# Nanobody design against CheD

The target is the probable chemoreceptor glutamine deamidase CheD from unclassified Candidatus Altiarchaeales.

Target sequence, possibly a single domain: MPKKITIGMAEFRIVHNPCILEILGLGSCIAICLYDRKNRIAAMAHSMLPDSRNSAPGINPLRFVDKTVDAMLSSMNALGCKNRDIRAKICGGAEIFHNVPKLSDIGRQNIKAVRKKLRSKGIKIIAEDVGGSEGRSIWFDTETGDVVISKIHKPTITI

Starting nanobody, numbered sequentially rather than by an antibody scheme: QVQLQESGGGLVQAGGSLRLSCKASGISLSLAMVTWYRQAPGKERELVALITMFGDIITVDSVKGRFTISRDNVQNTVYLEMNNLKPEDTAVYYCNAFDYLTFESYWGQGTQVTVSS

This is the structural model for those sequences.
């Protein structure tokens, strides 16, 4: 059985050996799955907020999509991965807080931020399951590159 | 002012063991990615092992099973335990710390490891 690692908010994990990286209960946050098949290096992050430009000093930068992608890429590049060889899958960004106007757009902002950041780094997004109004749980299989997605009361999908 | 200090290098016979230390001041290694590199004479610097702030460990195939990286957050020190040493492990070993809070990178001065046959 492959090892399974649960990823918490503002956290990312990077692995070389086969395992299952999971995020449970993903709402407006974004899951970023990066895979370099040539080097067999995978990373997955659970990021909460779209960008760090408006954050106060001293705030954990891994809460923000832009800094999280930078940290993931710094780690993968140290291991010899080149951006052109890295492929991304993204999940999440649901609109959960319909009745709270200032919070209702965070999911959409996270989707926009991760697309912009990955494009600026030359990382191709090859699959997505983003938006909507439902939470997700996801499992990233680092051996195959598959991402399995569960939404409550719906059959699972694989991207 | 950030400083990294490697120690624990030396001369050892093939099959022997050494433990390298990378002690930091001015940053917390618990909030860093710490990487051991080595550079043999006439060769490019190469990654040996790394440990992330979240505890992920990656070790290159040439030393897998022989070298172990670990972190002691109380001592603010990262170790490289090197077992079953071979002459081809002879190199200057460097630690690098990438601080996830500031995105700044720091290097130690290096420690020489020499493995005699």
């Amino acid at each position: 059985m492959p090892k399974k690692i649960t990823i918490g908010m503002a956290e990312f994990r990077i692995v070389h050996n086969p395992c299952i990286l999971e995020i449970l209960g993903l709402g407006s946050c974004i899951a970023i799955c990066l895979y370099d098949r040539k080097n067999r290096i995978a990373a997955m992050a659970h990021s909460m907020l779209p960008d760090s430009r408006n954050s106060a000093p001293g705030i954990n930068p891994l809460r923000f999509v832009d800094k999280t992608v930078d940290a993931m890429l710094s780690s993968m590049n140290a291991l010899g991965c080149k951006n052109r060889d890295i492929r991304a899958k993204i999940c999440g960004g649901a609109e959960i807080f319909h009745n709270v106007p200032k919070l209702s757009d965070i999911g959409r902002q996270n989707i926009k931020a991760v697309r912009k950041k990955l494009r600026s780094k030359g990382i191709k997004i090859i699959a997505e399951d983003v938006g909507g109004s439902e939470g997700r749980s996801i499992w990233f299989d680092t051996e195959t590159g598959d991402v399995v997605i569960s939404k409550i009361h719906k059959p699972t999908i694989t991207i | 002012q950030v400083q990294l200090q490697e120690s624990g290098g030396g001369l050892v016979q093939a099959g022997g063991s050494l433990r390298l230390s990378c002690k930091a001041s001015g940053i917390s290694l618990s909030l860093a990615m710490v990487t051991w590199y080595r550079q043999a004479p006439g060769k490019e610097r190469e990654l040996v092992a790394l440990i992330t702030m979240f505890g992920d460990i990656i070790t290159v195939d040439s030393v897998k099973g022989r070298f172990t990286i670990s972190r002691d957050n109380v001592q603010n020190t990262v170790y490289l335990e090197m077992n079953n040493l071979k002459p081809e492990d002879t190199a200057v070993y460097y630690c690098n710390a990438f601080d996830y809070l500031t995105f700044e990178s720091y290097w130690g001065q290096g420690t020489q490891v020499t493995v005699s046959s």

All structures and binding outcomes here are computational predictions, not laboratory measurements.

## Round 1: Asp56→Ile

Is the Asp56→Ile variant predicted to hold the target more tightly?

Result: Seemingly not; its grip loosens sharply. The binder's Asp56, in CDR2, lies against a target strand, forming a salt bridge with Arg13 and a hydrogen bond to the backbone of Ile14. Isoleucine's side chain can make neither, which probably explains why the variant has no reliable placement. The starting design remains the current lead.

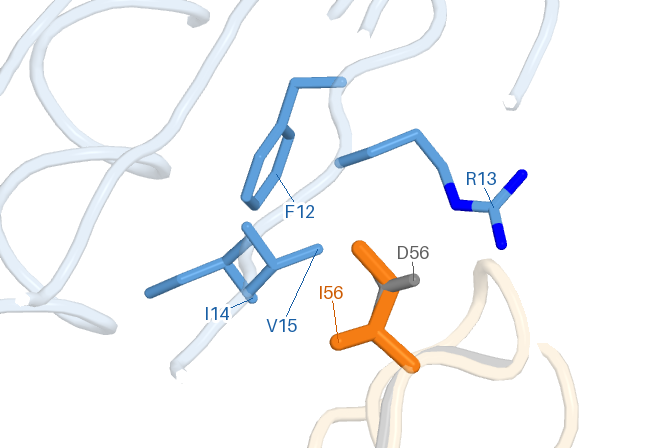
Asp56→Ile overlaid on the earlier pose near target Arg13 and Ile14, with the old side chain gray, the new one orange and target residues blue. The close-ups each come from a single predicted structure, whose polar contacts are dashed; only those that persist from model to model count as bonds in the text.

## Round 2: Ile58→Phe

If Ile58→Phe were made, would predicted binding suffer?

Result: No, it would actually improve. At this CDR2 position, both side chains touch the target's Ile14, Val15 and His16 on the strand and Leu79 on a helix. The partners are unchanged, but the larger ring may fill this mostly nonpolar patch better. This variant becomes the current lead.

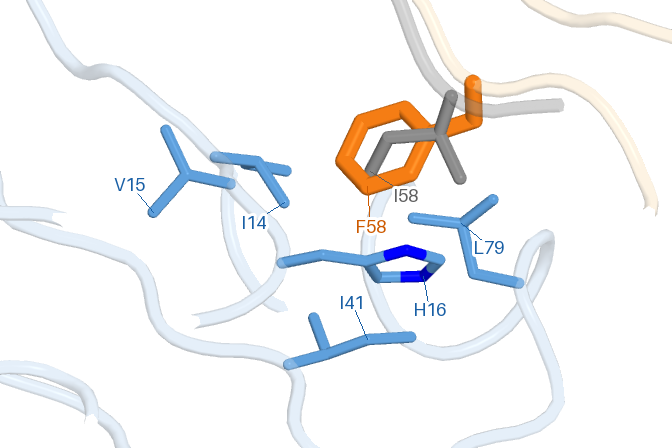
Ile58→Phe among target Ile14, Val15, His16, Ile41 and Leu79.

## Round 3: Tyr100→Arg

Judge the Tyr100→Arg variant: does predicted binding drop?

Result: Yes, it drops steeply. The binder's Tyr100, in CDR3, rests against the target's Phe12 and Ala71 and hydrogen-bonds to Ser75. With arginine, no dependable binding position emerges. A flexible, charged chain is likely a poor substitute for a ring between nonpolar neighbors. Tyr100 stays.

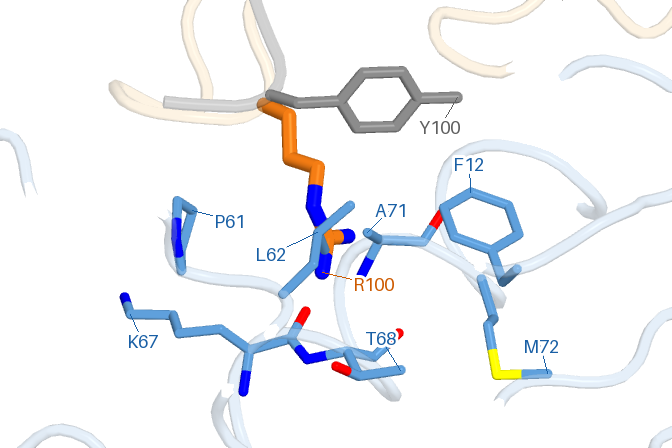
Tyr100→Arg overlaid on the earlier pose near target Phe12, Leu62 and Ala71.

## Round 4: Asp56→Tyr

Does the Asp56→Tyr variant have a tighter modelled hold on the target?

Result: Seemingly not; its hold is far weaker, and its placement is uncertain. Tyrosine can form hydrogen bonds, but it is bulky and lacks the negative charge that pairs with the target's Arg13. Polarity alone appears insufficient, and Asp56 is retained.

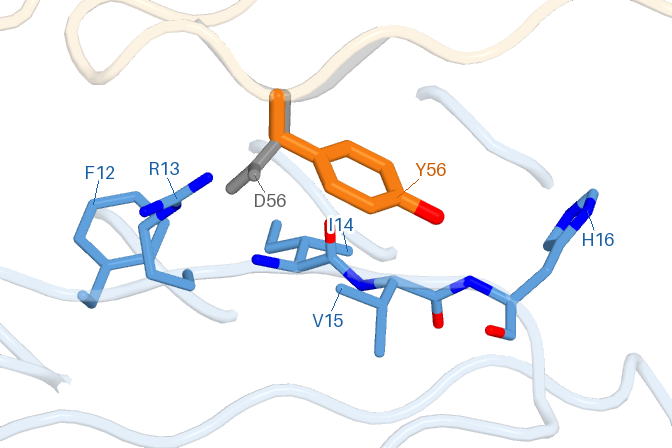
Asp56→Tyr overlaid on the earlier pose beside target Phe12 through His16.

## Round 5: Phe103→Trp

Would Phe103→Trp be expected to harm binding?

Result: Yes, binding would suffer badly. The binder's Phe103, in CDR3, lies on the target's helical residues Lys67, Asp70 and Ala71. Tryptophan keeps Lys67 and reaches Pro61 but leaves the other two. The binder's Phe98 also loses target Ser74, and its Tyr100 loses target Phe12, suggesting that the bigger ring displaces the loop. The edit is discarded.

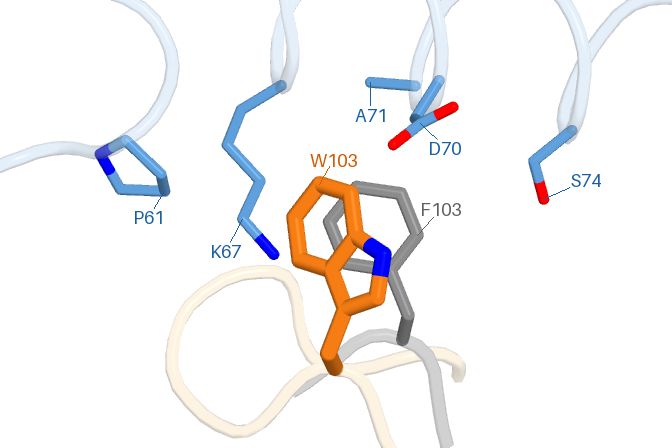
Phe103→Trp near target Pro61, Lys67, Asp70 and Ala71.

## Round 6: Tyr100→Gln

Judge the Tyr100→Gln variant: does computed binding fall?

Result: Yes, it falls a long way, and the complex cannot be modelled with confidence. Glutamine could in principle hydrogen-bond to the target's Ser75, but it offers no broad ring face to Phe12 and Ala71, which may matter more. The current lead stands.

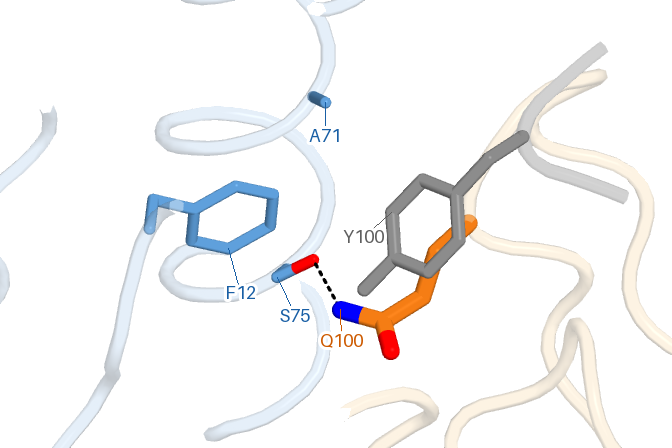
Tyr100→Gln with target Phe12, Ala71 and Ser75.

## Round 7: Asp56→Arg

Is the Asp56→Arg variant predicted to grip more firmly?

Result: Seemingly not; its grip loosens drastically, leaving no trustworthy pose. The edit would put a positive charge beside the target's Arg13, where repulsion is likely. All three replacements remove the carboxylate and fare badly, pointing to the value of Asp56, which stays.

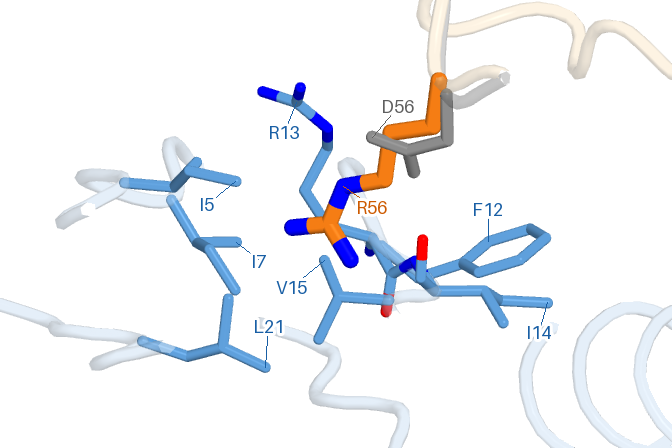
Asp56→Arg overlaid on the earlier pose near target Phe12, Arg13, Ile14 and Val15.

## Round 8: Phe58→Gln

If Phe58→Gln were made, would modelled binding suffer?

Result: Yes, severely. The ring that covers the target's Ile14, Val15, His16 and Leu79 is gone, and the variant finds no convincing position. Burying a polar amide on this greasy patch is probably costly. Phe58 is kept.

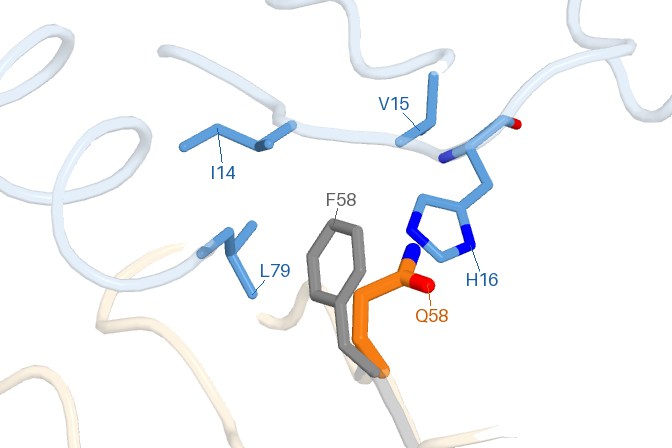
Phe58→Gln overlaid on the earlier pose by target Ile14, Val15, His16 and Leu79.

## Round 9: Phe58→Tyr

Judge the Phe58→Tyr variant: does predicted binding drop?

Result: Yes, it drops, though less than with glutamine. Tyrosine still meets the target's His16 and Leu79 but loses Ile14 and Val15. Its hydroxyl may be too polar or take too much room for the ring to settle fully. The current lead keeps Phe58.

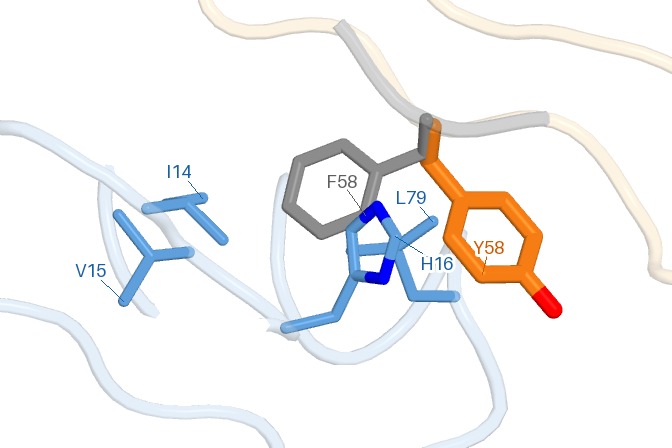
Phe58→Tyr beside target Ile14, Val15, His16 and Leu79.

## Round 10: Tyr100→Leu

Is the Tyr100→Leu variant expected to hold on more tightly?

Result: Seemingly not; its grip is much looser. Leucine only grazes the target's Pro61 and Ala71, losing the Phe12 contact and the Ser75 hydrogen bond. Taken with arginine and glutamine, this suggests that the position needs tyrosine's shape and reach, beyond simple hydrophobicity. Tyr100 remains.

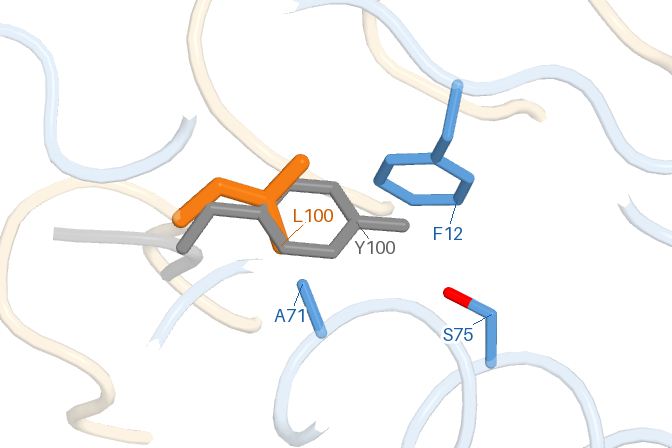
Tyr100→Leu near target Phe12, Ala71 and Ser75.

## Round 11: Met33→Thr

If Met33→Thr were made, would predicted binding suffer?

Result: No, it would hold about steady. The binder's Met33, in CDR1, touches Ser75 and Ala78 on a target helix, while the shorter threonine just brushes Ser75. Methionine's contacts seem to add little in this design. With no clear gain, the edit is not adopted.

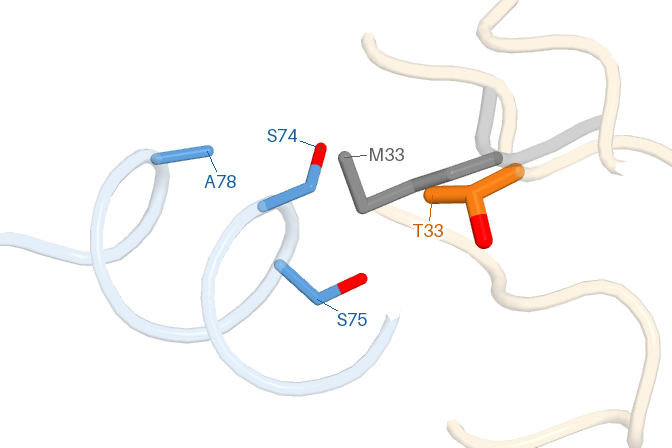
Met33→Thr opposite target Ser74, Ser75 and Ala78.

## Round 12: Leu50→Gln

Judge the Leu50→Gln variant: does modelled binding decline?

Result: Yes, it declines sharply. The binder's Leu50, in CDR2, makes a leucine-to-leucine contact with the target's Leu79. With glutamine the binding position becomes uncertain, plausibly because an amide suits that nonpolar partner poorly. Leu50 stays.

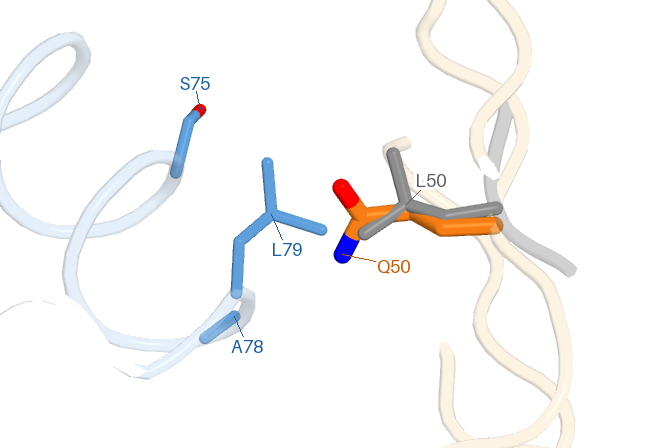
Leu50→Gln with target Ser75, Ala78 and Leu79.

## Round 13: Phe103→Ser

Is the Phe103→Ser variant predicted to hold the target more tightly?

Result: Seemingly yes. Serine gives up the ring's contacts with the target's Lys67 and Ala71 but stays against Asp70 and hydrogen-bonds to it. The binder's Phe98 gains target Asp70 and Ala71, and its Met33 gains target Ser74. In exchange, binder Phe54 loses target Arg13, and binder Tyr100 loses its hydrogen bond to target Ser75.

A small hydroxyl side chain probably suits the acidic neighbor and leaves room for Phe98, consistent with the poor showing of bulky tryptophan. This variant becomes the current lead.

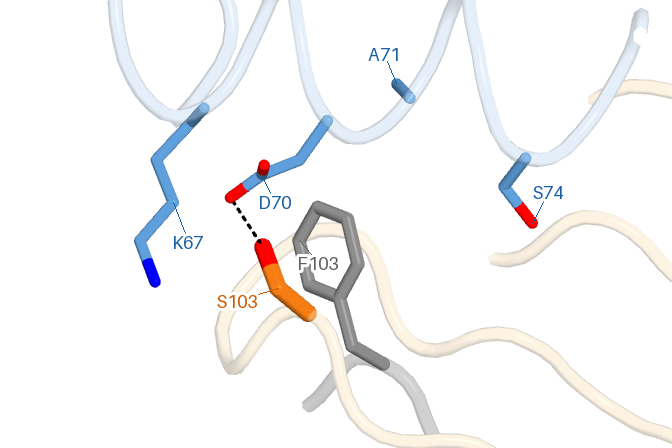
Phe103→Ser beside target Lys67, Asp70, Ala71 and Ser74.

## Round 14: Leu50→Ile

Would Leu50→Ile be expected to weaken binding?

Result: Yes, greatly. Isoleucine keeps the target's Leu79 and adds Ala78, so the contacts do not explain the loss. Its branch near the backbone may fit poorly; with the glutamine outcome, this hints that both shape and nonpolar character matter. The edit is dropped.

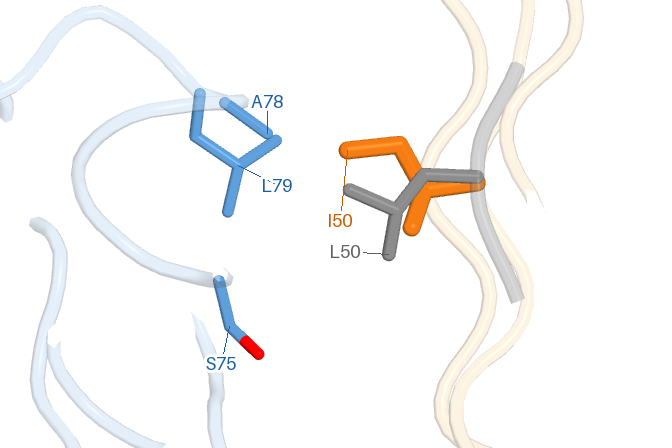
Leu50→Ile next to target Ser75, Ala78 and Leu79.

## Round 15: Leu101→Asp

Judge the Leu101→Asp variant: does computed binding drop?

Result: No, it holds roughly steady. The binder's Leu101, in CDR3, touches the target's Pro61 and makes a backbone hydrogen bond to Lys67. Aspartate loses the first but preserves the second, so the backbone may matter more than the side chain here. The current lead is unchanged.

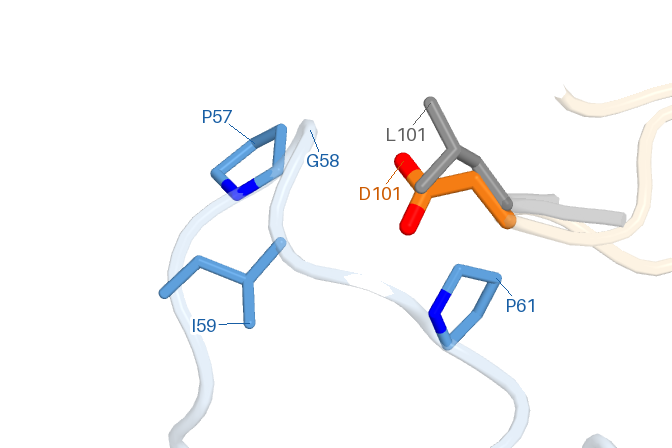
Leu101→Asp near target Pro57, Gly58, Ile59 and Pro61.

## Round 16: Phe98→Leu

Does the Phe98→Leu variant have a firmer predicted grip?

Result: Seemingly not; its grip slackens greatly. The binder's Phe98, in CDR3, spans the target's Asp70, Ala71 and Ser74, whereas leucine reaches only Ser74. Binder Tyr100 regains its hydrogen bond to target Ser75 but loses target Leu62. The binder's Met33 also parts from target Ser74, and its Leu101 loses the backbone bond to target Lys67. The ring appears to brace its neighbors as well as cover the helix, and it is retained.

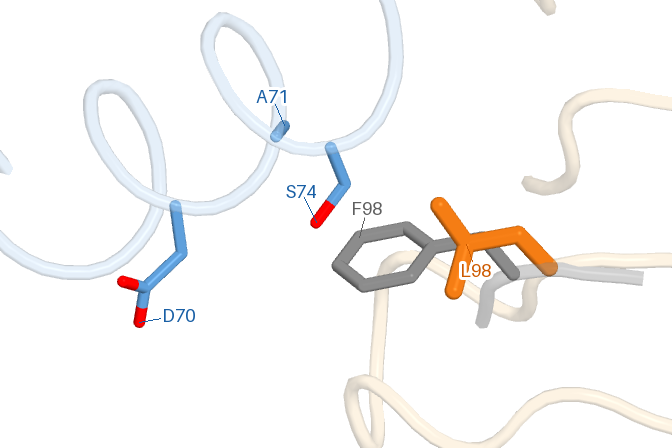
Phe98→Leu against target Asp70, Ala71 and Ser74.

## Round 17: Ser105→Asn

If Ser105→Asn were made, would modelled binding suffer?

Result: No, it would stay about level. The binder's Ser105, in CDR3, has no consistent target contact, and asparagine merely skims the target's Ser74. The position probably lies too far toward the rim for this swap to matter. Ser105 stays.

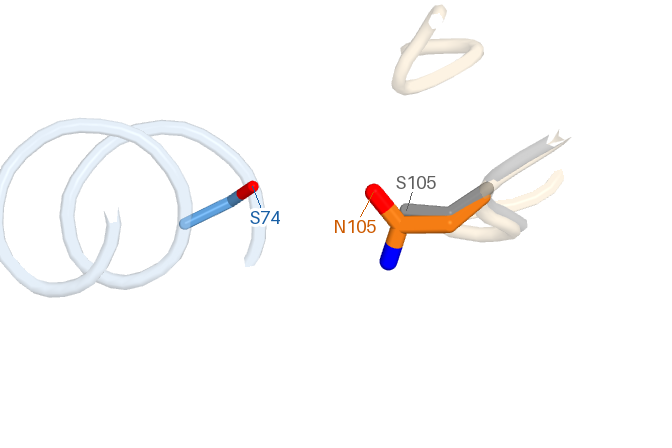
Ser105→Asn near target Ser74.

## Round 18: Met33→Thr

Judge Met33→Thr on the current lead, which now carries Ser103: does predicted binding drop?

Result: No, it climbs. Methionine here touches the target's Ser74 and Ser75; threonine gives up Ser74 but sits against Ser75 and hydrogen-bonds to it. The binder's framework Leu47 gains target Leu79, and its Phe54 recovers target Arg13.

The same edit is neutral in round 11, and the backgrounds differ only at position 103. With Ser103, the binder's Tyr100 no longer bonds to target Ser75, which may free that hydroxyl for threonine. This variant becomes the current lead.

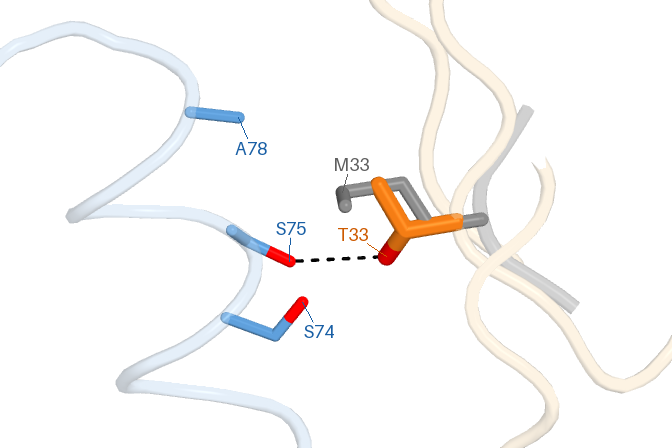
Met33→Thr beside target Ser74, Ser75 and Ala78.

## What the predictions favor

The best design overall combines Ile58→Phe, Phe103→Ser and Met33→Thr. It is predicted to bind far better than the starting nanobody, with a confidently modelled interface.

Final sequence: QVQLQESGGGLVQAGGSLRLSCKASGISLSLATVTWYRQAPGKERELVALITMFGDIFTVDSVKGRFTISRDNVQNTVYLEMNNLKPEDTAVYYCNAFDYLTSESYWGQGTQVTVSS

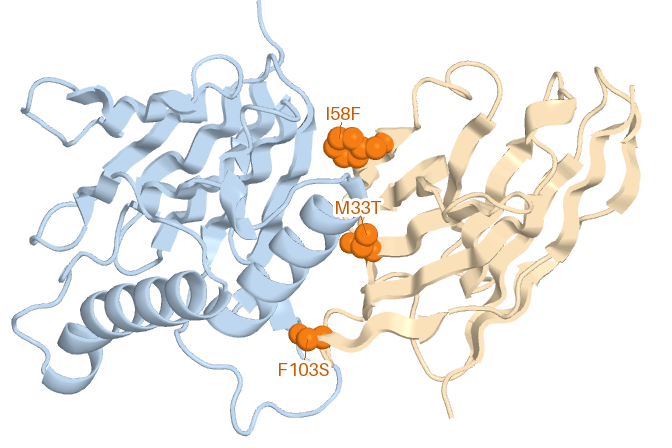
The whole final complex, with the target pale blue, the binder pale orange and side chains that differ from the start as orange spheres.

Along the target's strand, the predictions favor binder Asp56, paired with target Arg13 and the Ile14 backbone. Binder Phe58 suits the mostly nonpolar patch of target Ile14, Val15, His16, Ile41 and Leu79, and binder Leu47 and Leu50 also meet Leu79. Binder Phe54 covers target Glu11, Phe12, Arg13 and Leu62, though no edit tests it.

On the helical side, they favor aromatic rings at binder positions 98 and 100: phenylalanine over target Asp70, Ala71 and Ser74, and tyrosine against target Phe12, Leu62 and Ala71. Small hydroxyl side chains complete the interface, with binder Ser103 bonding to target Asp70 and, in that background, binder Thr33 bonding to target Ser75. Binder positions 101 and 105 tolerate the swaps tried.

The predictions argue against removing the negative charge at binder position 56, adding polar groups at 50 or 58, replacing the rings at 98 or 100 with nonaromatic side chains, and adding bulk at 103. At position 50, even isoleucine in place of leucine is strongly disfavored.